The target was mannonate dehydratase, a bacterial enzyme of sugar acid metabolism; the sequence used may be a single domain of it. The site combined a largely hydrophobic helical stretch with neighbouring loops.

Target sequence: MRIAIGQFREITEETMTFGRQLGITSVQLNVPNIPGTTHWEYEDLLALRLECEKYGMKLEALENTPFDWYLKPMLGMDGRDEQIEYYKTTIRNMGKAGIPILGYHFMPNSVWRTPNEIGRAGSIVTAFDAELLKLYSPQGDAATAVADPEITVQRLMDEGPLRPISEDEMWDNYEYFIRAIIPVAEEAGVKLALHPDDPPVPEIGGISRLFYKFENFKRAMEMADSEAWGLDLCLGCCSEMPGGANSVKQMIEFFGPLGKILYVHFRDVQGTVPKFKECYLGEGNYNPAEIMLLLKRSGFTGFMSTDHVPHLVNDSPWQHRSRAHAIGYMEGLINMVNLLDSK

Starting design, a 93-residue minibinder: GEEARKERNRAIADALKQLLLNVFFAAVRALQEHDAVHGANSEALMEELEEELEEYDDQIEEAAEKGNMKKVAKVAVKGLKRFSKVIKEAESN

This is the structural model for those sequences.
Amino acid sequence: MRIAIGQFREITEETMTFGRQLGITSVQLNVPNIPGTTHWEYEDLLALRLECEKYGMKLEALENTPFDWYLKPMLGMDGRDEQIEYYKTTIRNMGKAGIPILGYHFMPNSVWRTPNEIGRAGSIVTAFDAELLKLYSPQGDAATAVADPEITVQRLMDEGPLRPISEDEMWDNYEYFIRAIIPVAEEAGVKLALHPDDPPVPEIGGISRLFYKFENFKRAMEMADSEAWGLDLCLGCCSEMPGGANSVKQMIEFFGPLGKILYVHFRDVQGTVPKFKECYLGEGNYNPAEIMLLLKRSGFTGFMSTDHVPHLVNDSPWQHRSRAHAIGYMEGLINMVNLLDSK
Amino acid sequence: GEEARKERNRAIADALKQLLLNVFFAAVRALQEHDAVHGANSEALMEELEEELEEYDDQIEEAAEKGNMKKVAKVAVKGLKRFSKVIKEAESN
């Protein structure tokens, strides 16, 4: 088990030096800032990997293409086949560039949070409160509305609200998508890492969500039926589920021995749906020492990252202070777990 | 018919109010993160934005009930532009 730095879109000397000084040699990028309007080209992906290697860092995974590049498959809309073909091209180009993992989610209305809340000693933490969701509709991507308000409003005026999408329809959309891309991932030697829904609720604004409970991950695994399919096991999302720490343990105990945990987001929350907030490791729903040991004993050998962390006092925009704390916490646990199993 | 048109207009208005709320929350999160980074206090601005959101919602609801969907669109664009400017300024500083 190894730690990676992540939650950034581009390689910088500062970020790479920070990771290297903390003893990290692994990087995961989120929606990398490289050229493309429909897919990523081999040359740009290769350059990205080589830039990481210039700093002694392995590029372990890319998490998410741009949302709009596979939105039509998620919604079951006309034009989905064109987007699926571009998605396949990205996978092929990643394989050629030697980038082994593509993370994705299957949430047409994306990750959702309510306003930040106050955590331990005044830290700023992300939060979710379902009472506030009763006022929400997923009738447009917030990023698109920020970028171009007139076009977003005009679409709603012309086309009306998006219709509700049932769970059965969402399963049909996922099946269509995953069955199309899995053979390409197998051929390219790229693994597809599914991220849980965040928040893990069955529906937001008439749009059903799939990956909010254990049984649904098992269904997706069986549907994909491939060694190219696995999980970006976000412990935070699992902890947000009604079972809390028990949901986290259930996911690890089932998927770990099957070799289906590709990488881990090692974070926690206080509370579960319908109301929770981000916290520091050690004050959340699960015991991090117990979970790190369970990961090791499940056969997990991949990388893990802090993913999202609380904002510390005088922290940077990328939260260097909070990330250094979480990385040190995780490193200490990995060292102890390795010591326990050396005998 | 006319009842179908009124129902569609209400659905569009409700969707636009919900989109405004979503972008308002994005603005609040951007300000909270900016304040944490710079040791600033944007509570007064956040309260102002919340009051503005309530006004946008009221104007949209009233305009939609009167069938004035051009006004609905104009108010929605105005609110989204306001919150988008806040987000961009908070993220660039």

At the start, the binder's first helix ran across the site, from target Met157 and Pro161 past Tyr136 to Pro115 and His311. Its third helix lay against the target's helical stretch, from Val146 to Met157. All structures and mutation effects described here came from computation, and none was measured by experiment.

## Candidate 1

V28L and E33F changed the binder's first helix, where Val28 had no lasting target contact and Glu33 rested against target His311. The binder bearing them was predicted to stick about as well as the starting design, which was kept. The binder shifted, and Phe33 lay against target Glu117, Ile118 and Ile124, apparently trading one contact patch for another of similar worth.

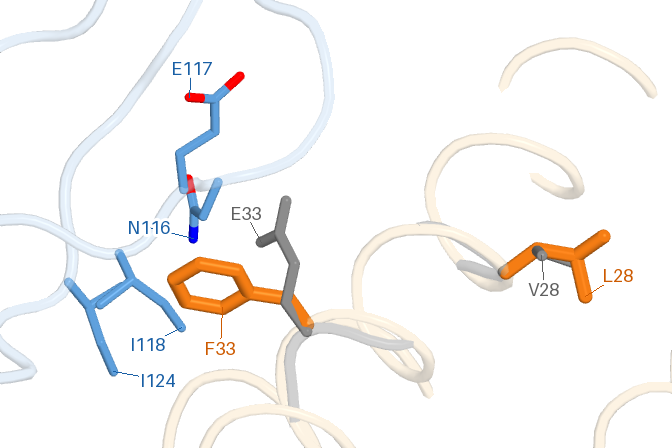
E33F and V28L near target Asn116, Glu117, Ile118 and Ile124 (blue), with old side chains gray, new ones orange and the old binder laid onto the new pose. Throughout, dashed lines are the polar contacts of just the one model drawn; the text goes by what most predictions agree on, which may be fewer bonds.

## Candidate 2

R29S replaced an arginine that grazed the target's Arg113 to Asn116 loop, and S84V a serine hydrogen-bonded to the backbone of target Val146. Following these mutations, the modelled complex was about equally stable, and neither was kept. In a shifted pose, binder Ser29 bonded to the backbone of target Asn116, while binder Val84 only touched target Val146. One hydrogen bond may have offset the loss of another.

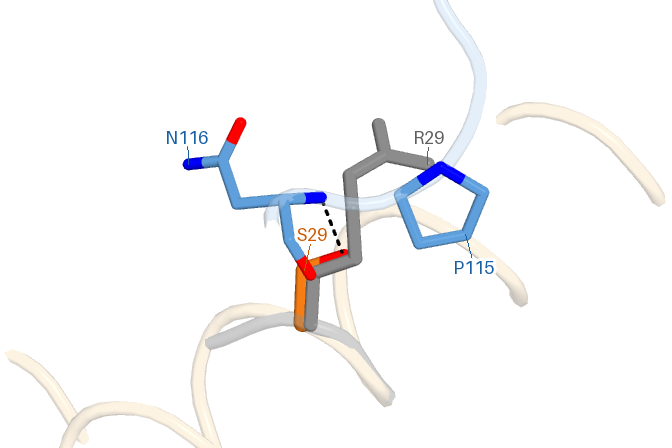
R29S beside target Pro115 and Asn116, with the old binder overlaid on the new pose.

## Candidate 3

F24Y and A26E altered two first-helix residues without steady target contacts. The prediction was that, should both be made, recognition of the target would improve, so this became the best design so far. Binder Tyr24 still lacked a partner and Glu26 only brushed target Ala142, but binder Arg29 gained a hydrogen bond to the backbone of target Thr114. The benefit may have been indirect, and neither mutation could be credited alone.

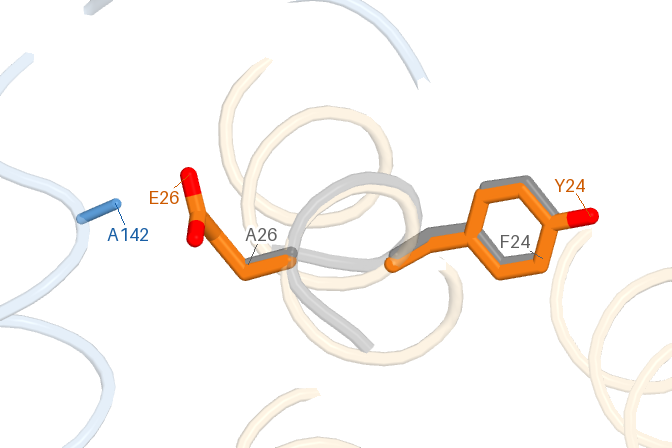
A26E and F24Y, with target Ala142.

## Candidate 4

L16E, N22L and A36Y came together. Binder Leu16 had packed against target Val153 and Leu156, Asn22 against target Trp112 and Tyr136, and Ala36 lightly near target Ile124 and His311. With these in place, the modelled binder appeared to fall far short of the best design so far. No reliable pose emerged, so new contacts were unknown. Pushing a charge into a hydrophobic patch at position 16 was one plausible cause.

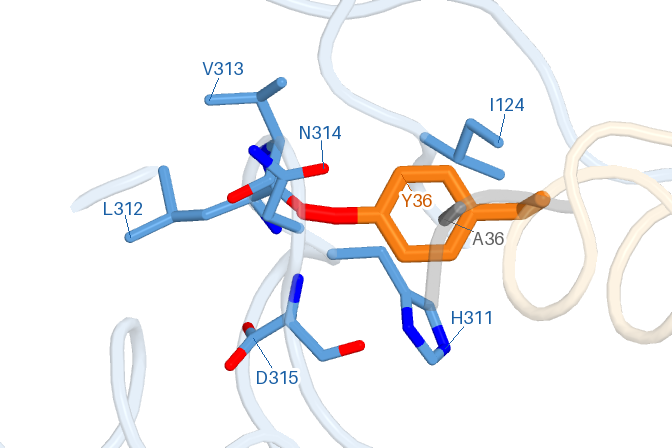
A36Y, with target Ile124 and His311 to Asp315.

## Candidate 5

H34Y in the first helix and A64F in the second replaced residues that did not engage the target. Applied to this binder, they were predicted to be roughly neutral for binding and were not carried forward. Neither new ring made a steady contact, which probably explained the result.

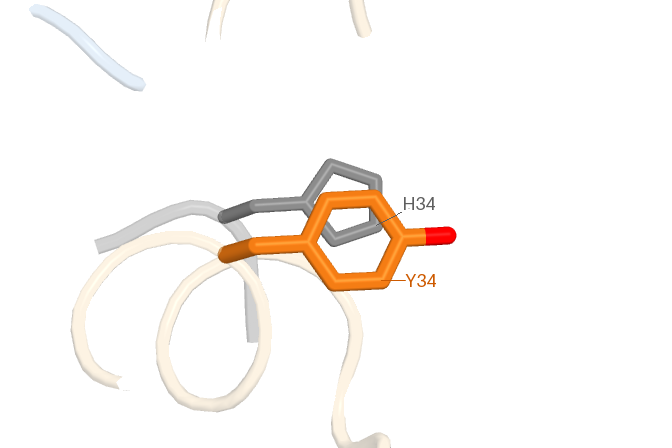
H34Y, with no target residue close enough to draw.

## Candidate 6

L21Q replaced a first-helix leucine lying against target Tyr136, while A64F and S92A changed residues outside the interface. After these mutations, predicted affinity was far higher, and all three were carried forward. Binder Gln21 touched target Lys134 and hydrogen-bonded to its backbone, which a leucine side chain cannot do. Binder Asp14 and Lys17 now met target Tyr136, and binder Gln18 reached target Trp112, although binder Phe25 and Ala76 each lost a contact. L21Q seemed the likeliest contributor but was never tested alone.

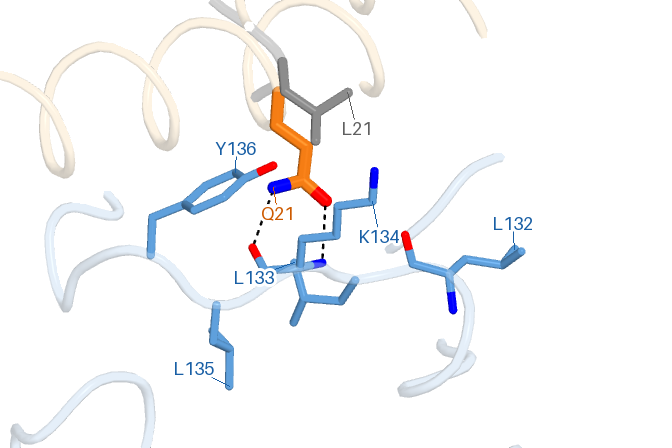
L21Q beside target Leu132 to Tyr136.

## Candidate 7

Q21L, N22A and D57A removed the amides bonded to the backbones of target Lys134 and Gln139, plus a second-helix aspartate skimming target Tyr136. The binder bearing them was predicted to stick far worse than the best design so far. Binder Leu21 returned to target Tyr136, neither alanine made steady contact, and the recent packing gains of binder Asp14, Lys17 and Gln18 vanished. This reversal supported a role for Gln21, though losing Asn22 may also have mattered.

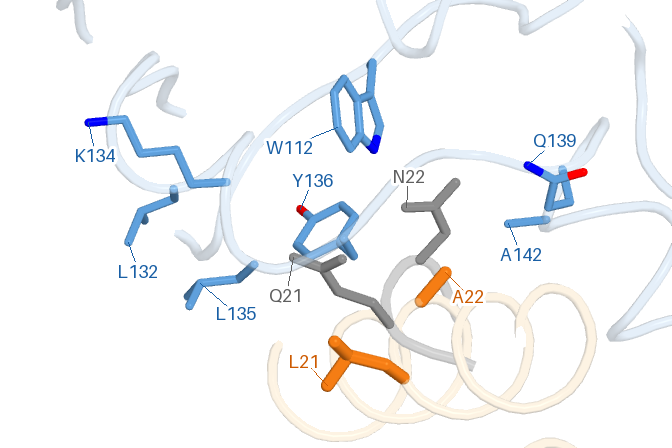
Q21L and N22A, with target Trp112, Lys134, Tyr136 and Gln139.

## Candidate 8

Q32S and K88W replaced side chains that bonded to the target backbone at Asn116 and Val146, respectively. Following these mutations, the computed complex was far less stable. Neither new residue held a contact, and packing on target Tyr136 and Trp112 thinned. Serine was probably too short to reach, and tryptophan a poor substitute for lysine's flexible donor.

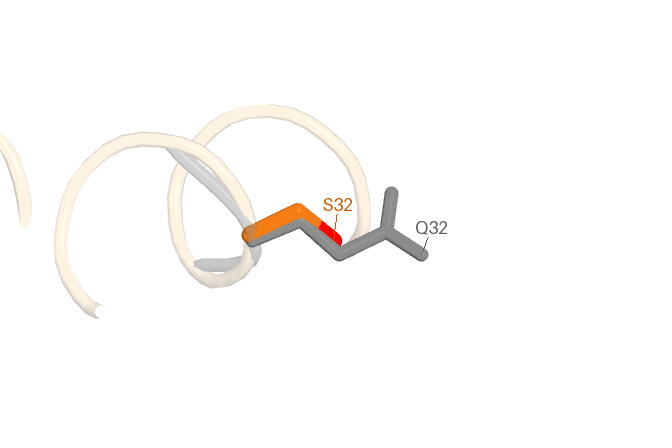
Q32S, with the old binder overlaid on the new pose and no target residue close enough to draw.

## Candidate 9

K17M, Q18E and E33D all lay in the first helix. Binder Lys17 had touched target Tyr136, Gln18 had bonded to the target backbone at Lys134, Tyr136 and Ser137, and Glu33 had grazed target Asn116 and His311. Should these be made, recognition was expected to deteriorate sharply. Binder Met17 lost contact and Glu18 kept its hydrogen bond only to target Ser137, while binder Asp33 bonded to target Asn116. Glutamate lacks glutamine's ability to donate to backbone carbonyls, a likely part of the cost.

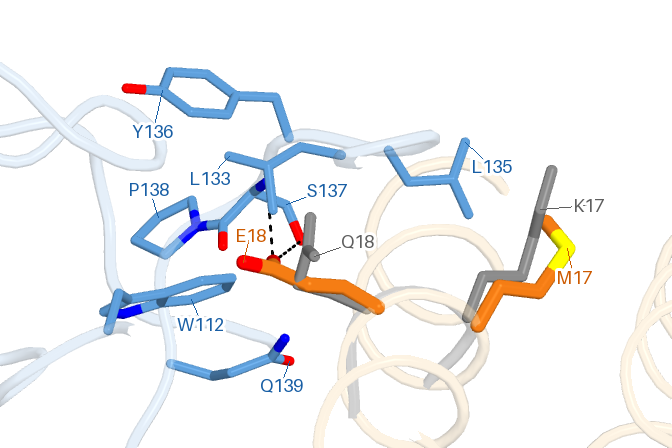
Q18E and K17M, with target Trp112, Tyr136 and Ser137.

## Candidate 10

L16A, Q21F and E33D changed the leucine on target Val153 and Leu156, the glutamine bonded to target Lys134, and the glutamate near target Asn116. With them in place, the modelled binder appeared to underperform the best design so far by a wide margin. Binder Ala16 scarcely reached target Leu156, and Phe21 lay on target Leu135 and Tyr136 without the backbone bond. These losses probably outweighed binder Asp33's contacts with target Asn116 and His311.

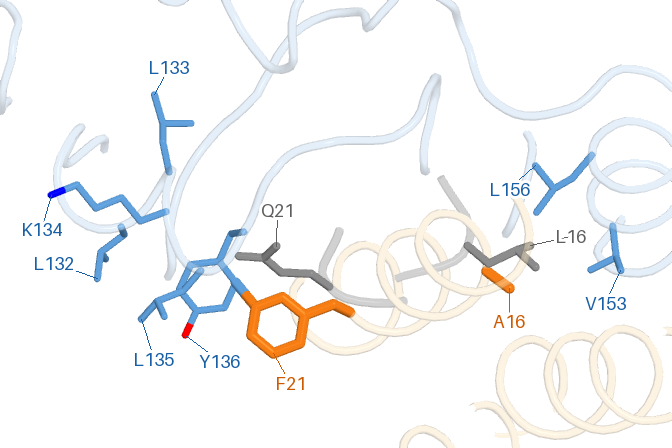
Q21F and L16A, with target Leu132 to Tyr136, Val153 and Leu156.

## Candidate 11

I12Y, V77Q and K88I faced the target's helical stretch, where the old residues had met, respectively, Met157, Glu150 with Val153, and the Val146 backbone. Applied to this binder, they were predicted to be highly detrimental. Binder Tyr12 spread across target Leu156 to Pro161 and Gln77 kept its position's partners, but Ile88 made no steady contact. Binder Arg8 also lost its bonds to the backbones of target Met157 and Asp158, perhaps displaced by the larger ring.

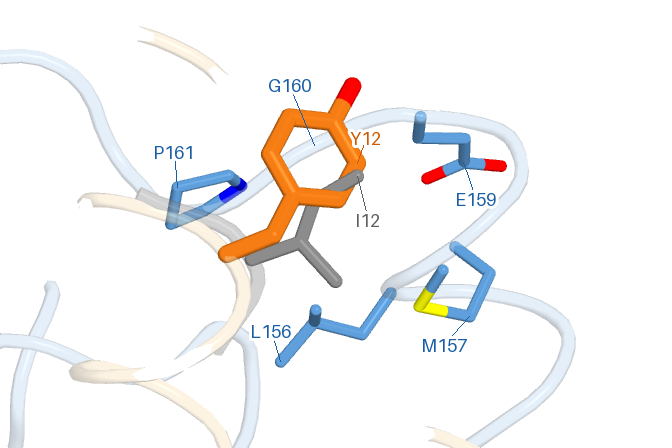
I12Y among target Leu156, Met157, Gly160 and Pro161.

## Candidate 12

A11M, F25W and K88Y replaced an alanine just touching target Pro161, a phenylalanine on target Thr114 and Pro115, and the lysine bonded to target Val146. After these mutations, computed affinity was much lower. Binder Met11 settled on target Pro161 and Trp25 on target Pro115 and Tyr136, while binder Tyr88 found no partner. Binder Asp14 and Lys17 left target Tyr136, so crowding there may have compounded the lost hydrogen bond.

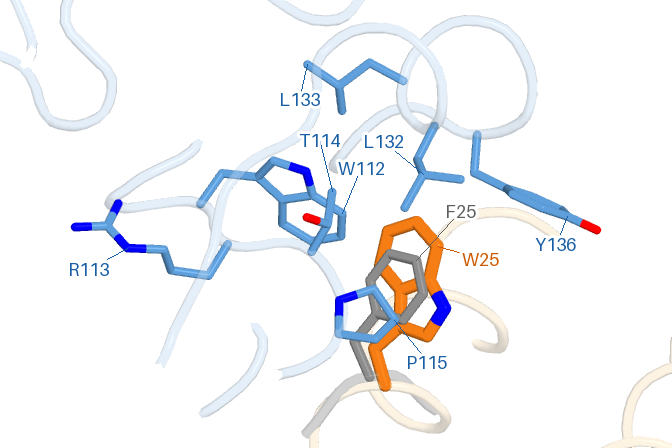
F25W near target Trp112 to Pro115 and Tyr136.

## Candidate 13

D14L and A15Q changed first-helix neighbours, the former resting on target Tyr136 and the latter on target Gln139 and Pro161. The binder bearing them was expected to stick far less well than the best design so far. Binder Leu14 hardly met target Tyr136, and Gln15 contacted target Ser137, Leu156 and Pro161. Binder Lys17, Gln18 and Ile87 each lost a contact, suggesting that extra bulk at position 15 disturbed the fit.

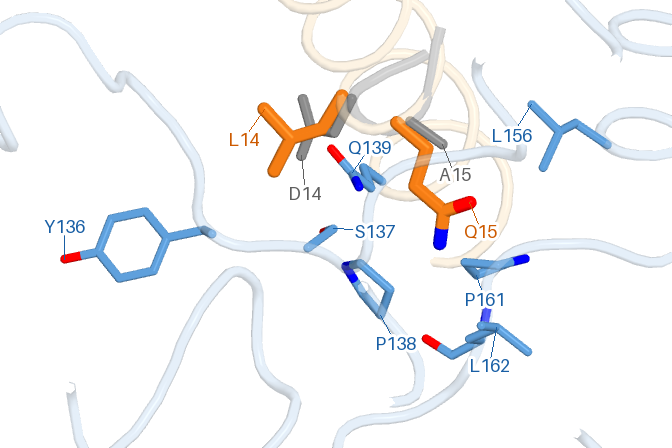
A15Q and D14L, with target Tyr136 to Gln139, Leu156 and Pro161.

## Candidate 14

A11I, E33N and V37N altered residues with only glancing contacts, respectively to target Pro161, to Asn116 and His311, and to Asn314 and Asp315. Following these mutations, the predicted complex was much less stable. All three new residues engaged: Ile11 packed against target Pro161, and the asparagines bonded to target Asn116 and His311. However, binder Gln21 lost its bond to target Lys134, and binder Asp14 and Gln18 lost packing. Gains at the edges apparently came at the centre's expense.

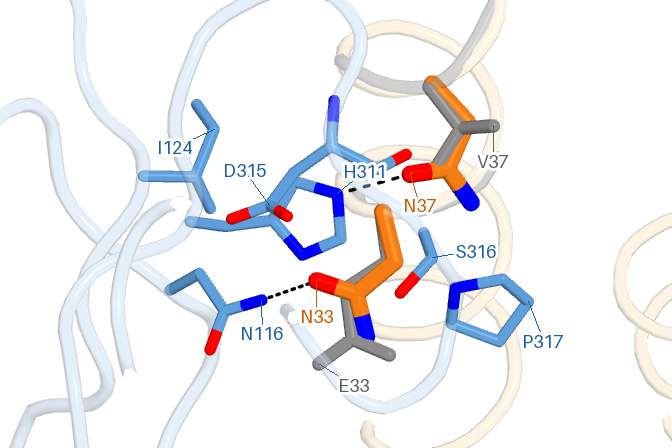
V37N and E33N, with target Asn116, Ile124, His311 and Asp315.

## Candidate 15

Q21R, A36G and K88M replaced the residues bonded to the target backbone at Lys134 and Val146, along with an alanine on target Ile124. Were they made, recognition was predicted to worsen greatly. Binder Arg21 lay on target Leu135 and Tyr136, while binder Gly36 and Met88 made only faint contact. Both backbone bonds were gone, a likely cause, and glycine may also have loosened the helix.

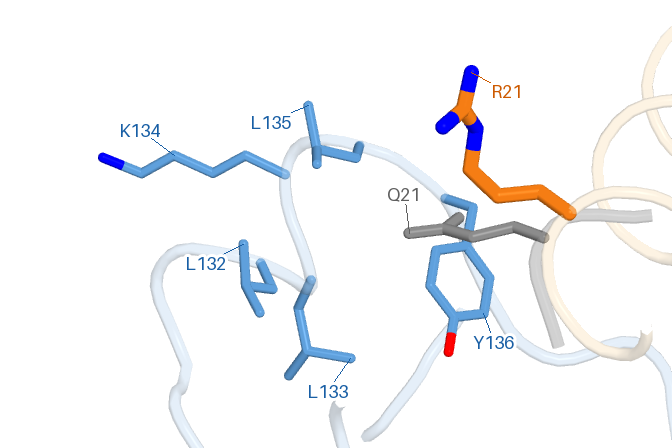
Q21R beside target Leu132 to Tyr136.

## Candidate 16

K17M, N22K and E33D changed the lysine on target Tyr136, the asparagine bonded to target Gln139, and the glutamate grazing target Asn116. With these in place, the modelled binder appeared to trail far behind the best design so far. Binder Met17 moved to target Leu135, Lys22 bonded to the target backbone at Asn109 and Gly140, and Asp33 bonded to target Asn116. Binder Gln18 and Arg29 lost bonds to target Tyr136 and Arg113, respectively, but this mixed exchange did not clearly explain so large a drop.

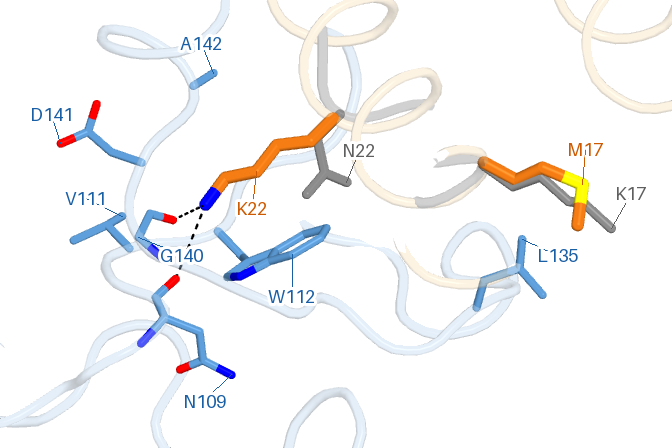
N22K and K17M, with target Asn109, Trp112, Leu135 and Gly140.

## The final design

Candidate 6 was the best overall, carrying L21Q, F24Y, A26E, A64F and S92A. It was predicted to bind far better than the starting design, with a confidently modelled interface.

Final sequence: GEEARKERNRAIADALKQLLQNVYFEAVRALQEHDAVHGANSEALMEELEEELEEYDDQIEEAFEKGNMKKVAKVAVKGLKRFSKVIKEAEAN

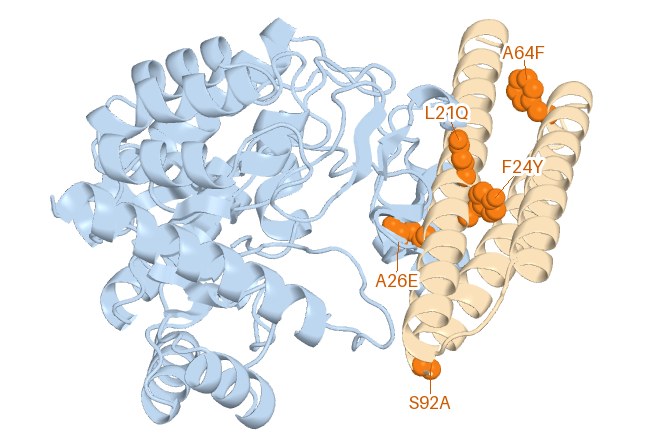
The whole final complex, with the target pale blue, the binder pale orange and the mutated side chains as orange spheres.

The predictions favored a binder whose polar side chains reached the target's exposed backbone. Binder amides Gln18, Gln21 and Asn22 held the target's Lys134 to Gln139 loop, with binder Asp14 and Lys17 against target Tyr136. Long donors secured the flanks: binder Arg8 at target Met157 and Asp158, binder Arg29 and Gln32 along target Arg113 to Asn116, and binder Lys88 at target Val146. Against the helical stretch, the favored design kept aliphatic residues, including binder Ile12, Leu16, Val77 and Leu80, with a small Ala15 nearby.

The predictions disfavored candidates that replaced binder Gln18, Gln21, Asn22 or Lys88, enlarged positions 11, 12 or 15, or shrank or charged Leu16. Extra hydrogen bonds from binder positions 33 and 37 did not rescue such designs. Because mutations always came in groups, each preference remained an inference.